# Protein UXT and a Two-Helix Minibinder: Notes on Side-Chain Replacements

The target is Protein UXT from *Fistulifera solaris*; the sequence shown may be one domain of it.

Target sequence: MDSLDIEEKGDEYAKFLRTVLQPNLDAALQKEREVQQEIQDYEELIGNLRAGIPSHLSVDLGYKKIHCNATVEANQHVFVNVGMGFHVEFEVGEAIEFCEQRVRFFRSQVLPKRTKDSDTIRQHIRESEMILDAIASGIK

Starting binder, 75 residues: MSESEEVEELAAELKARMASIGEEFGTSNSEVRAALRKLLDDIFEALEKAEGDGDDEEAIRILREAIDEADDFLS

Predicted complex (target, then binder):
Amino acid sequence: MDSLDIEEKGDEYAKFLRTVLQPNLDAALQKEREVQQEIQDYEELIGNLRAGIPSHLSVDLGYKKIHCNATVEANQHVFVNVGMGFHVEFEVGEAIEFCEQRVRFFRSQVLPKRTKDSDTIRQHIRESEMILDAIASGIK
Amino acid sequence: MSESEEVEELAAELKARMASIGEEFGTSNSEVRAALRKLLDDIFEALEKAEGDGDDEEAIRILREAIDEADDFLS
Repeated sequence: MDSLDIEEKGDEYAKFLRTVLQPNLDAALQKEREVQQEIQDYEELIGNLRAGIPSHLSVDLGYKKIHCNATVEANQHVFVNVGMGFHVEFEVGEAIEFCEQRVRFFRSQVLPKRTKDSDTIRQHIRESEMILDAIASGIK
Repeated sequence: MSESEEVEELAAELKARMASIGEEFGTSNSEVRAALRKLLDDIFEALEKAEGDGDDEEAIRILREAIDEADDFLS
């Protein structure tokens, strides 16, 4: 590979890093933070339900395309609004179990995938940076 | 219809079936609430496949199976 080919490969790696890998990492990290925030929100709701508070609490249980929310009334029932004027009524214990299942799902099935995605991209970035450093050293 | 639009349409259809189950059987019955809870879990799983994983095809599969279960419950 002659020096023009090496310089062309260096430019391609730099472009790929800047325009593909870095934006992909940023997106993957945002998805990871969103899952962590969902877990925290559910754990806070579980704590409130177990403590027998408050007289009224409304929590968004939905996701980007489909929205649900829950309203807790006087520690007796939890109403989950699934849209179309329909509410699913749960006893407090049932609502706690539902939220606990959601947390287990996020912790065991979702967050590890998001962390693996971001870790994979970080590794590709490190490899690309090593290649660029090697090219820069050989060009200098 | 795009797969993303199909996910939204199927979720709306499933929500309509959940409403029909609640209206026909009432929600004072714990077995009815358990069925509605499972269908709601299916909606959240489908949302994760579509919006989290970008796997609209799997989201569609999950929603179609849930609709079939809701229809069986209503039959």

Every structure and every effect described here is computed, and none has been confirmed by experiment.

## Step 1: L47->W/E51->L

The starting design is the first baseline. Both replacements fall in the binder's helix 2. L47 rests against the target's Y63, K65 and I66, and E51 lies against the target's K64.

On this prediction, L47->W/E51->L would make binding weaker, so the baseline stays as it is. The model finds no reliable placement for the variant, so its new contacts cannot be read. One likely factor is that leucine gives up a negative charge beside the positive K64, but the pair cannot be separated.

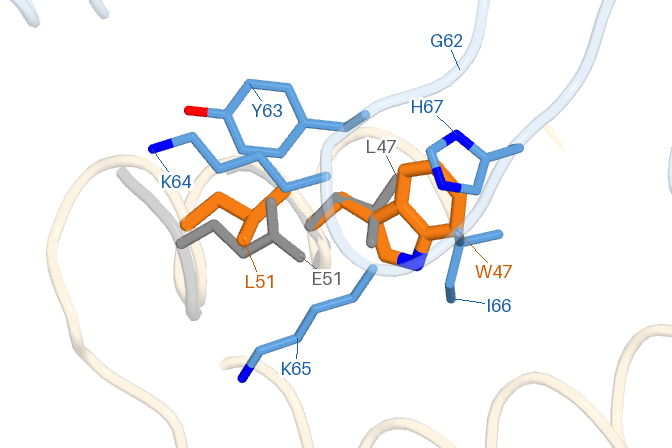
L47->W/E51->L in the binder, modelled onto the earlier pose, near target residues Y63, K64, K65 and I66; old side chains are gray, new ones orange and the target's residues blue. These views use one predicted model apiece and draw its polar contacts as dashes; the text counts only contacts that most of the models share.

## Step 2: L40->I/D53->Y

Both positions are in helix 2. L40 sits against the target's F98, while D53 forms salt bridges with the target's K113 and R114.

In this binder, L40->I/D53->Y is predicted to reduce binding, and neither replacement is kept. No trustworthy pose emerges. Tyrosine has no negative charge to offer K113 and R114, which may explain the loss, though the change at L40 could also contribute.

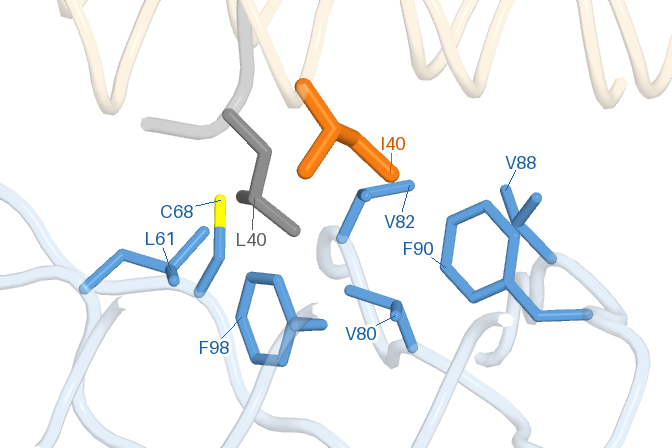
L40->I in the binder, near target residues V82, V88, F90 and F98.

## Step 3: F44->I/E51->R

F44, in the middle of helix 2, covers the target's L61, F98 and R102. E51 again starts against the target's K64.

With F44->I/E51->R in place, the binder is predicted to underperform the baseline, which is retained. The variant's contacts remain undefined. Arginine would put a positive charge near the positive K64, a plausible source of repulsion; isoleucine's smaller, non-aromatic side chain is not tested separately.

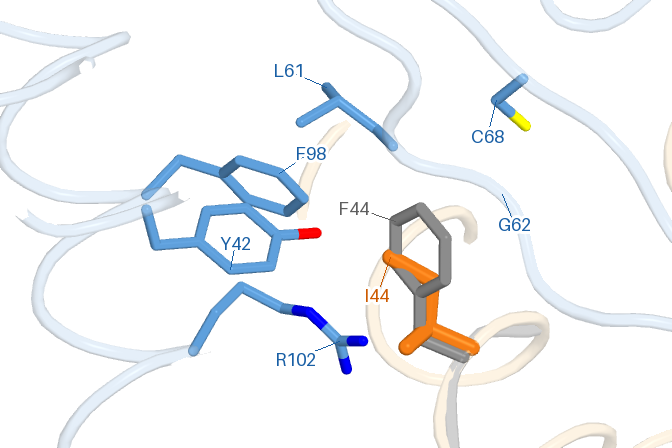
F44->I in the binder, modelled onto the earlier pose, near target residues L61, F98 and R102.

## Step 4: E51->Q

This single replacement keeps a polar side chain of similar size at E51, opposite the target's K64, but removes the charge.

On this prediction, E51->Q would make binding weaker, and the baseline keeps its glutamate. The model again commits to no clear pose. Since nothing else changes, the result points to position 51 itself, and the lost negative charge is the likeliest reason.

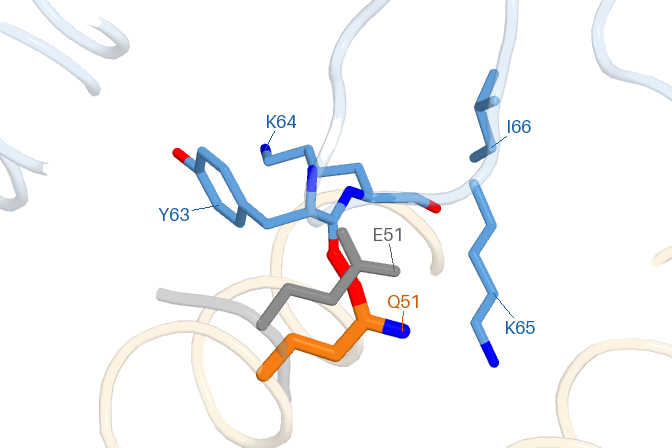
E51->Q in the binder, near target residues K64, K65 and I66.

## Step 5: E8->G/R33->E

E8, in helix 1, lies against the target's K65. R33, near the start of helix 2, packs against the target's F90 and E94 and forms a salt bridge with E94.

In this binder, E8->G/R33->E is predicted to reduce binding, so both original residues stay. The new arrangement is too uncertain to describe. Glutamate at position 33 would probably repel E94, since both are negative, but the pair leaves the share of E8->G unknown.

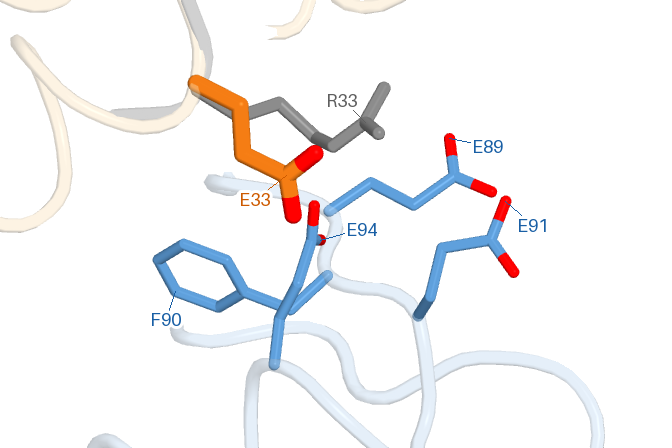
R33->E in the binder, modelled onto the earlier pose, near target residues F90, E91 and E94.

## Step 6: M18->I/E51->L

M18, in helix 1, only grazes the target's V82 and F86. E51 still faces the target's K64.

With M18->I/E51->L in place, the binder is predicted to underperform the baseline, which does not change. No dependable pose is available. The loss of charge at position 51 may well be responsible, as E51->Q alone is also unfavorable; this pair says little about isoleucine at position 18.

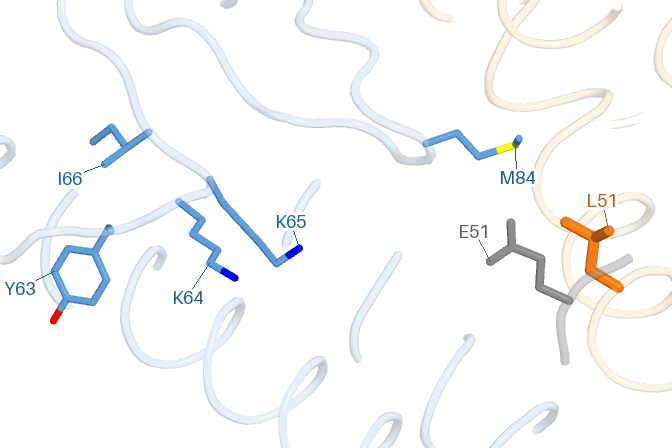
E51->L in the binder, near target residues K64, K65, I66 and M84.

## Step 7: M18->I/R37->V

M18 begins with the same slight contact with V82 and F86. R37, in helix 2, packs against the target's F90 and F98 and forms a salt bridge with the target's E97.

On this prediction, M18->I/R37->V would make binding far stronger, and both replacements enter the new baseline. I18 now packs against F86, while V37 keeps F90 and F98 but gives up the salt bridge. The binder also shifts: K15, L40 and I43 reach the target's M84, while L36 loses V88 and L40 loses F98. A more hydrophobic fit to the target's aromatic residues is a reasonable explanation, with credit shared between the two.

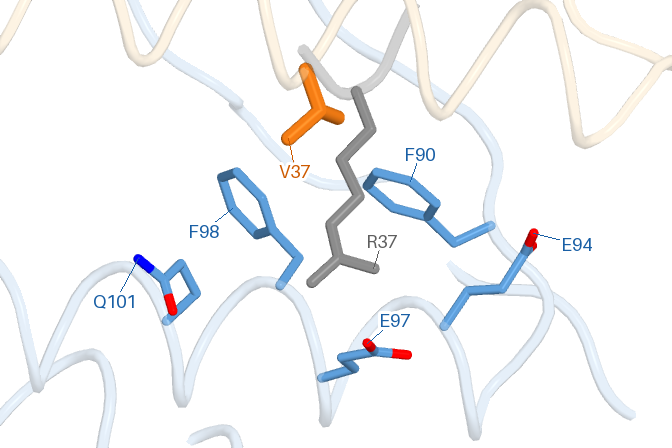
R37->V in the binder, near target residues F90, E94, E97 and F98.

## Step 8: S30->K

S30, at the start of helix 2, barely meets the target's E94.

In this binder, S30->K is predicted to boost binding, and lysine joins the baseline. K30 forms a salt bridge with the target's E91 and packs against E94. A positive side chain probably suits this negative patch better than a short, neutral one.

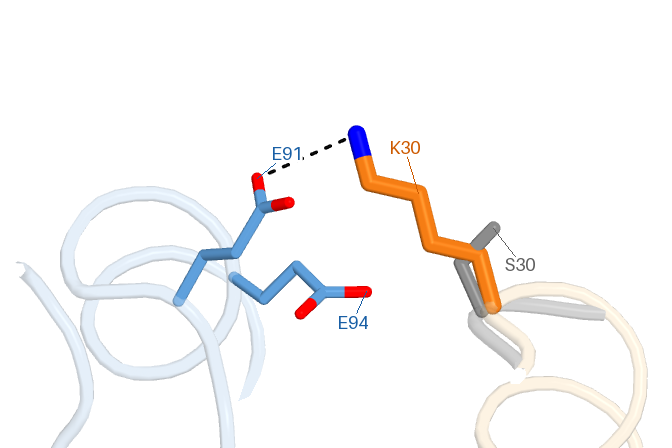
S30->K in the binder, near target residues E91 and E94.

## Step 9: A19->Q/E45->W

A19, in helix 1, packs against the target's F86. E45, in helix 2, makes only slight contact with the target's F105.

With A19->Q/E45->W in place, the binder is predicted to fall far below the baseline, so neither replacement is carried forward. Q19 still meets F86, and W45 packs against F105 and Q109. The contacts therefore do not explain the drop: here, more surface covered does not mean a better prediction.

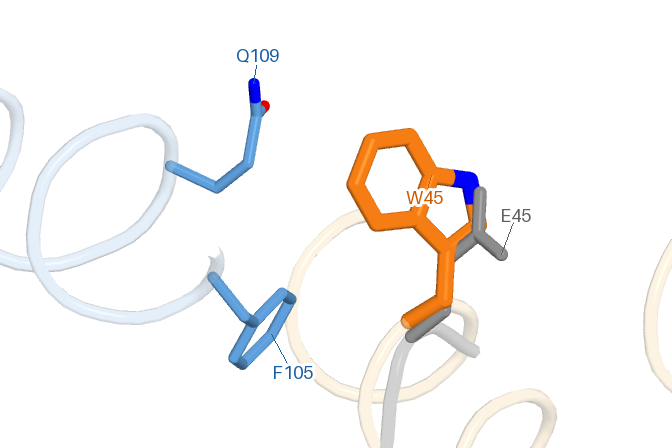
E45->W in the binder, near target residues F105 and Q109.

## Step 10: E45->K

Position 45 is now changed alone, starting from the same slight contact with F105.

On this prediction, E45->K would make binding weaker, and glutamate remains in the baseline. K45 packs more fully against F105, so the listed contacts again offer no reason for the loss.

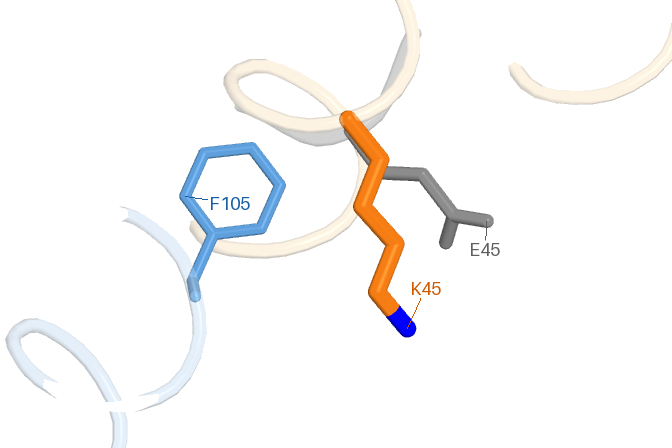
E45->K in the binder, near target residue F105.

## Step 11: G52->Q

G52, late in helix 2, lies lightly against the target's K113 and R114.

In this binder, G52->Q is predicted to reduce binding greatly, and glycine stays. Q52 packs against K113, but the pose shifts: K30 loses E94, and both L40 and F44 lose M84. The bulkier side chain may push the helix away from those better contacts.

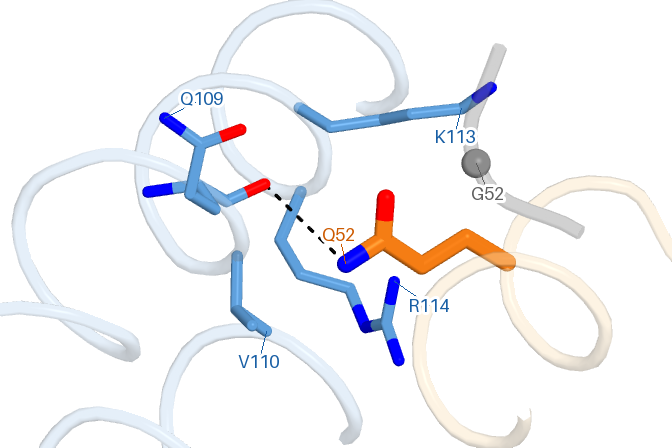
G52->Q in the binder, near target residues V110, K113 and R114.

## Step 12: I18->W/R33->Y

I18 packs against the target's F86. R33 lies against the target's V88 and F90 and holds a salt bridge with E94.

With I18->W/R33->Y in place, the binder is predicted to fall far short of the baseline, which is left unchanged. The variant has no well-defined pose. Tyrosine cannot replace arginine's positive charge beside E94, a likely contributor, but the larger tryptophan may also matter.

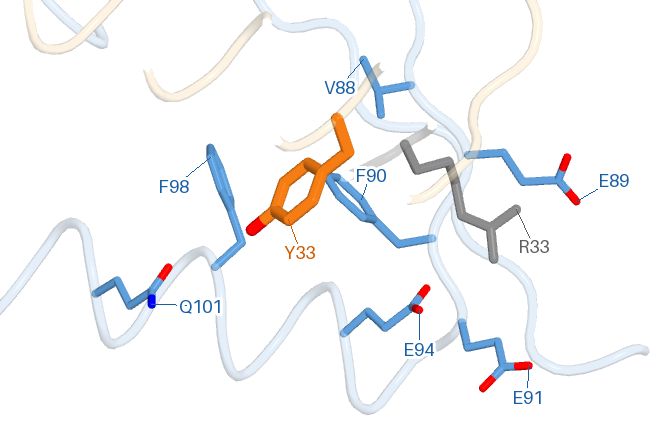
R33->Y in the binder, near target residues V88, F90, E91 and E94.

## Step 13: A19->V/L40->D

A19 packs against the target's F86, and L40 sits among the target's V82, M84 and F86.

On this prediction, A19->V/L40->D would make binding weaker, and both changes are dropped. V19 only brushes M84 and F86. D40 turns to L61, the backbone of G62 and a salt bridge with R102, while I43 and F44 lose M84. The new polar contacts probably do not repay the lost hydrophobic ones, though the pair is not separated.

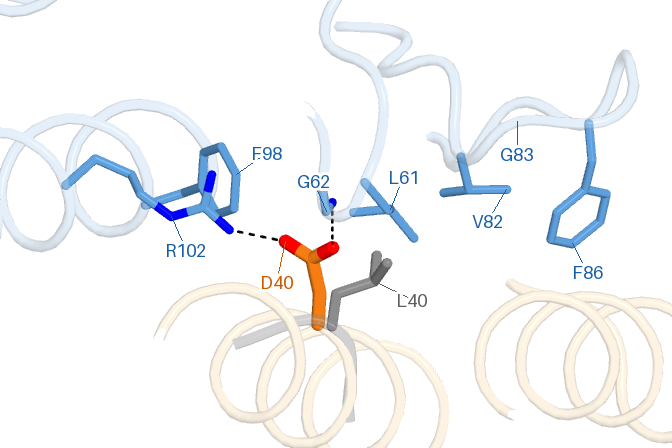
L40->D in the binder, near target residues L61, G62, V82, F86 and R102.

## Step 14: V37->R

V37 packs against the target's F90 and F98. This replacement restores the starting arginine, now in the presence of I18 and K30.

In this binder, V37->R is predicted to reduce binding, and valine stays. R37 touches F90, E94 and F98, but the pose shifts: I18 and A19 lose F86, and K30 loses E94. The larger, charged side chain probably fits this aromatic site less well.

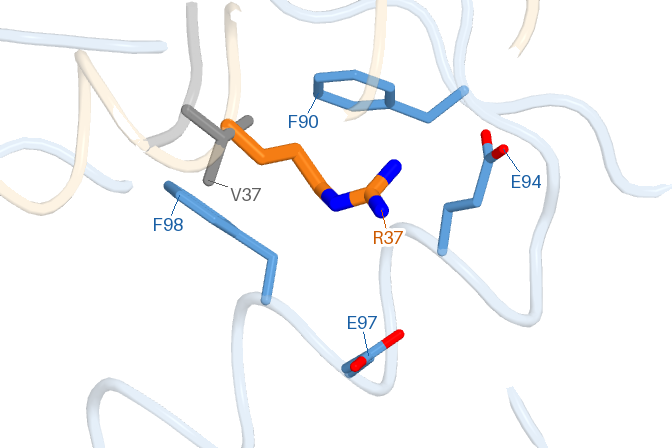
V37->R in the binder, near target residues F90, E94, E97 and F98.

## Step 15: L40->I/D41->N

L40 packs against the target's V82, M84 and F86, and its neighbor D41 forms a salt bridge with the target's R102.

With L40->I/D41->N in place, the binder is predicted to outperform the baseline, and both replacements are adopted. I40 keeps V82 and F86, and N41 hydrogen-bonds to R102. Elsewhere, F44 gains G83 and L47 gains M84, while A19 loses F86 and R33 loses F90. Each site keeps its character, hydrophobic or polar, but the contacts do not show clearly why the pair improves.

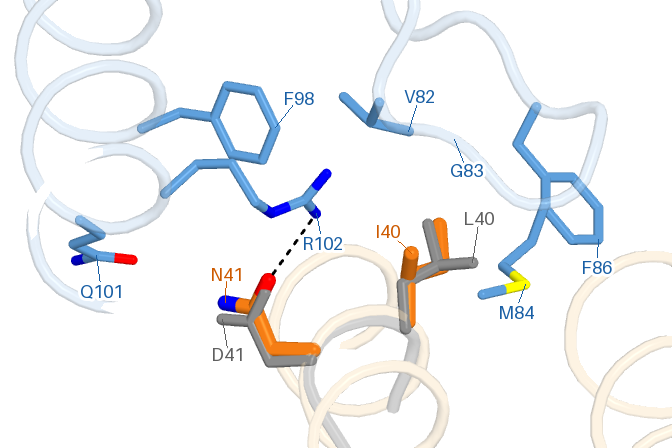
L40->I/D41->N in the binder, near target residues V82, M84, F86 and R102.

## Step 16: K30->Q/N41->L

K30 packs against the target's E94, and N41 hydrogen-bonds to the target's R102.

On this prediction, K30->Q/N41->L would make binding far weaker, and neither replacement is kept. Q30 barely meets E94. L41 gains F98 and Q101 but loses its hydrogen bond, and F44 loses G83 and F105. Losing the positive charge near E94 is a likely part of the cost, though the two effects remain entangled.

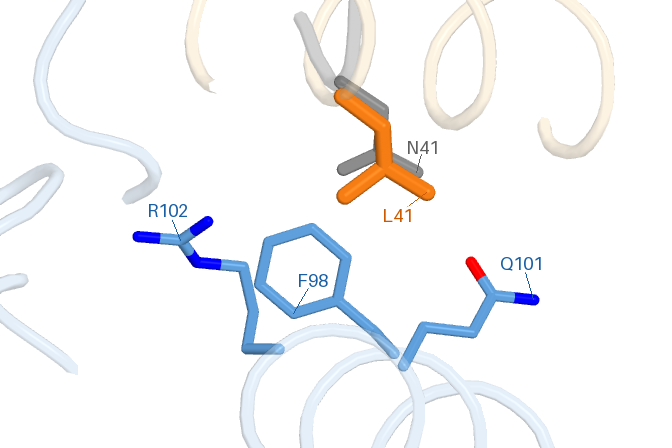
N41->L in the binder, near target residues F98, Q101 and R102.

## The best design

The best predicted design is the baseline from step 15, carrying M18->I, S30->K, R37->V, L40->I and D41->N. It is predicted to be far better than the start.

Final binder sequence: MSESEEVEELAAELKARIASIGEEFGTSNKEVRAALVKLINDIFEALEKAEGDGDDEEAIRILREAIDEADDFLS

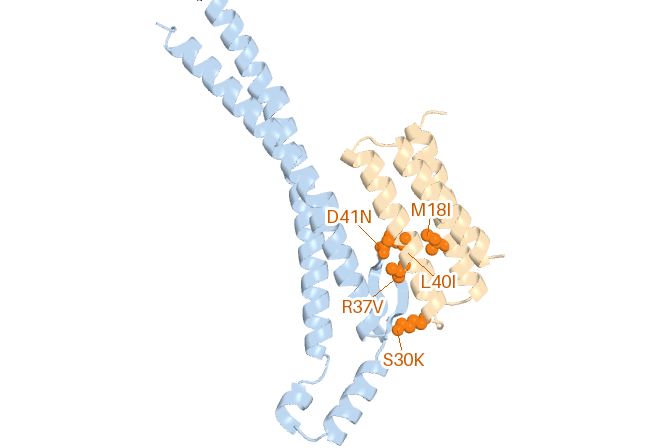
The whole final complex, with the target in pale blue, the binder in pale orange, and side chains that differ from the start as orange spheres.

## What this target wants from a binder

The predictions favor a hydrophobic core on the binder facing the target's V82, M84, F86, F90 and F98. Valine at position 37 has the clearest support, since returning to arginine alone is unfavorable. Position 40 favors leucine or isoleucine over aspartate, but which of the two is better remains open. Isoleucine at 18 fits the same pattern, though it is never tested alone. F44 and L47 also serve this core, with only paired evidence for keeping them.

Around that core, charge should complement the target. Lysine at 30 and arginine at 33 suit the acidic E91 and E94; the lysine gain is isolated, while the arginine evidence comes from pairs. At 41, a polar partner for R102 looks preferable to leucine, again from paired changes. Toward the target's basic K113 and R114, E48 and D53 supply negative charge, though E48 is never varied and D53 only once, in a pair. Glutamate at 51 is favored over every alternative tried, even though the final model shows no contact there.

The predictions also advise against adding bulk at G52, replacing E45 merely to cover more of F105, or placing like charges together. A new contact helps only if the rest of the interface holds.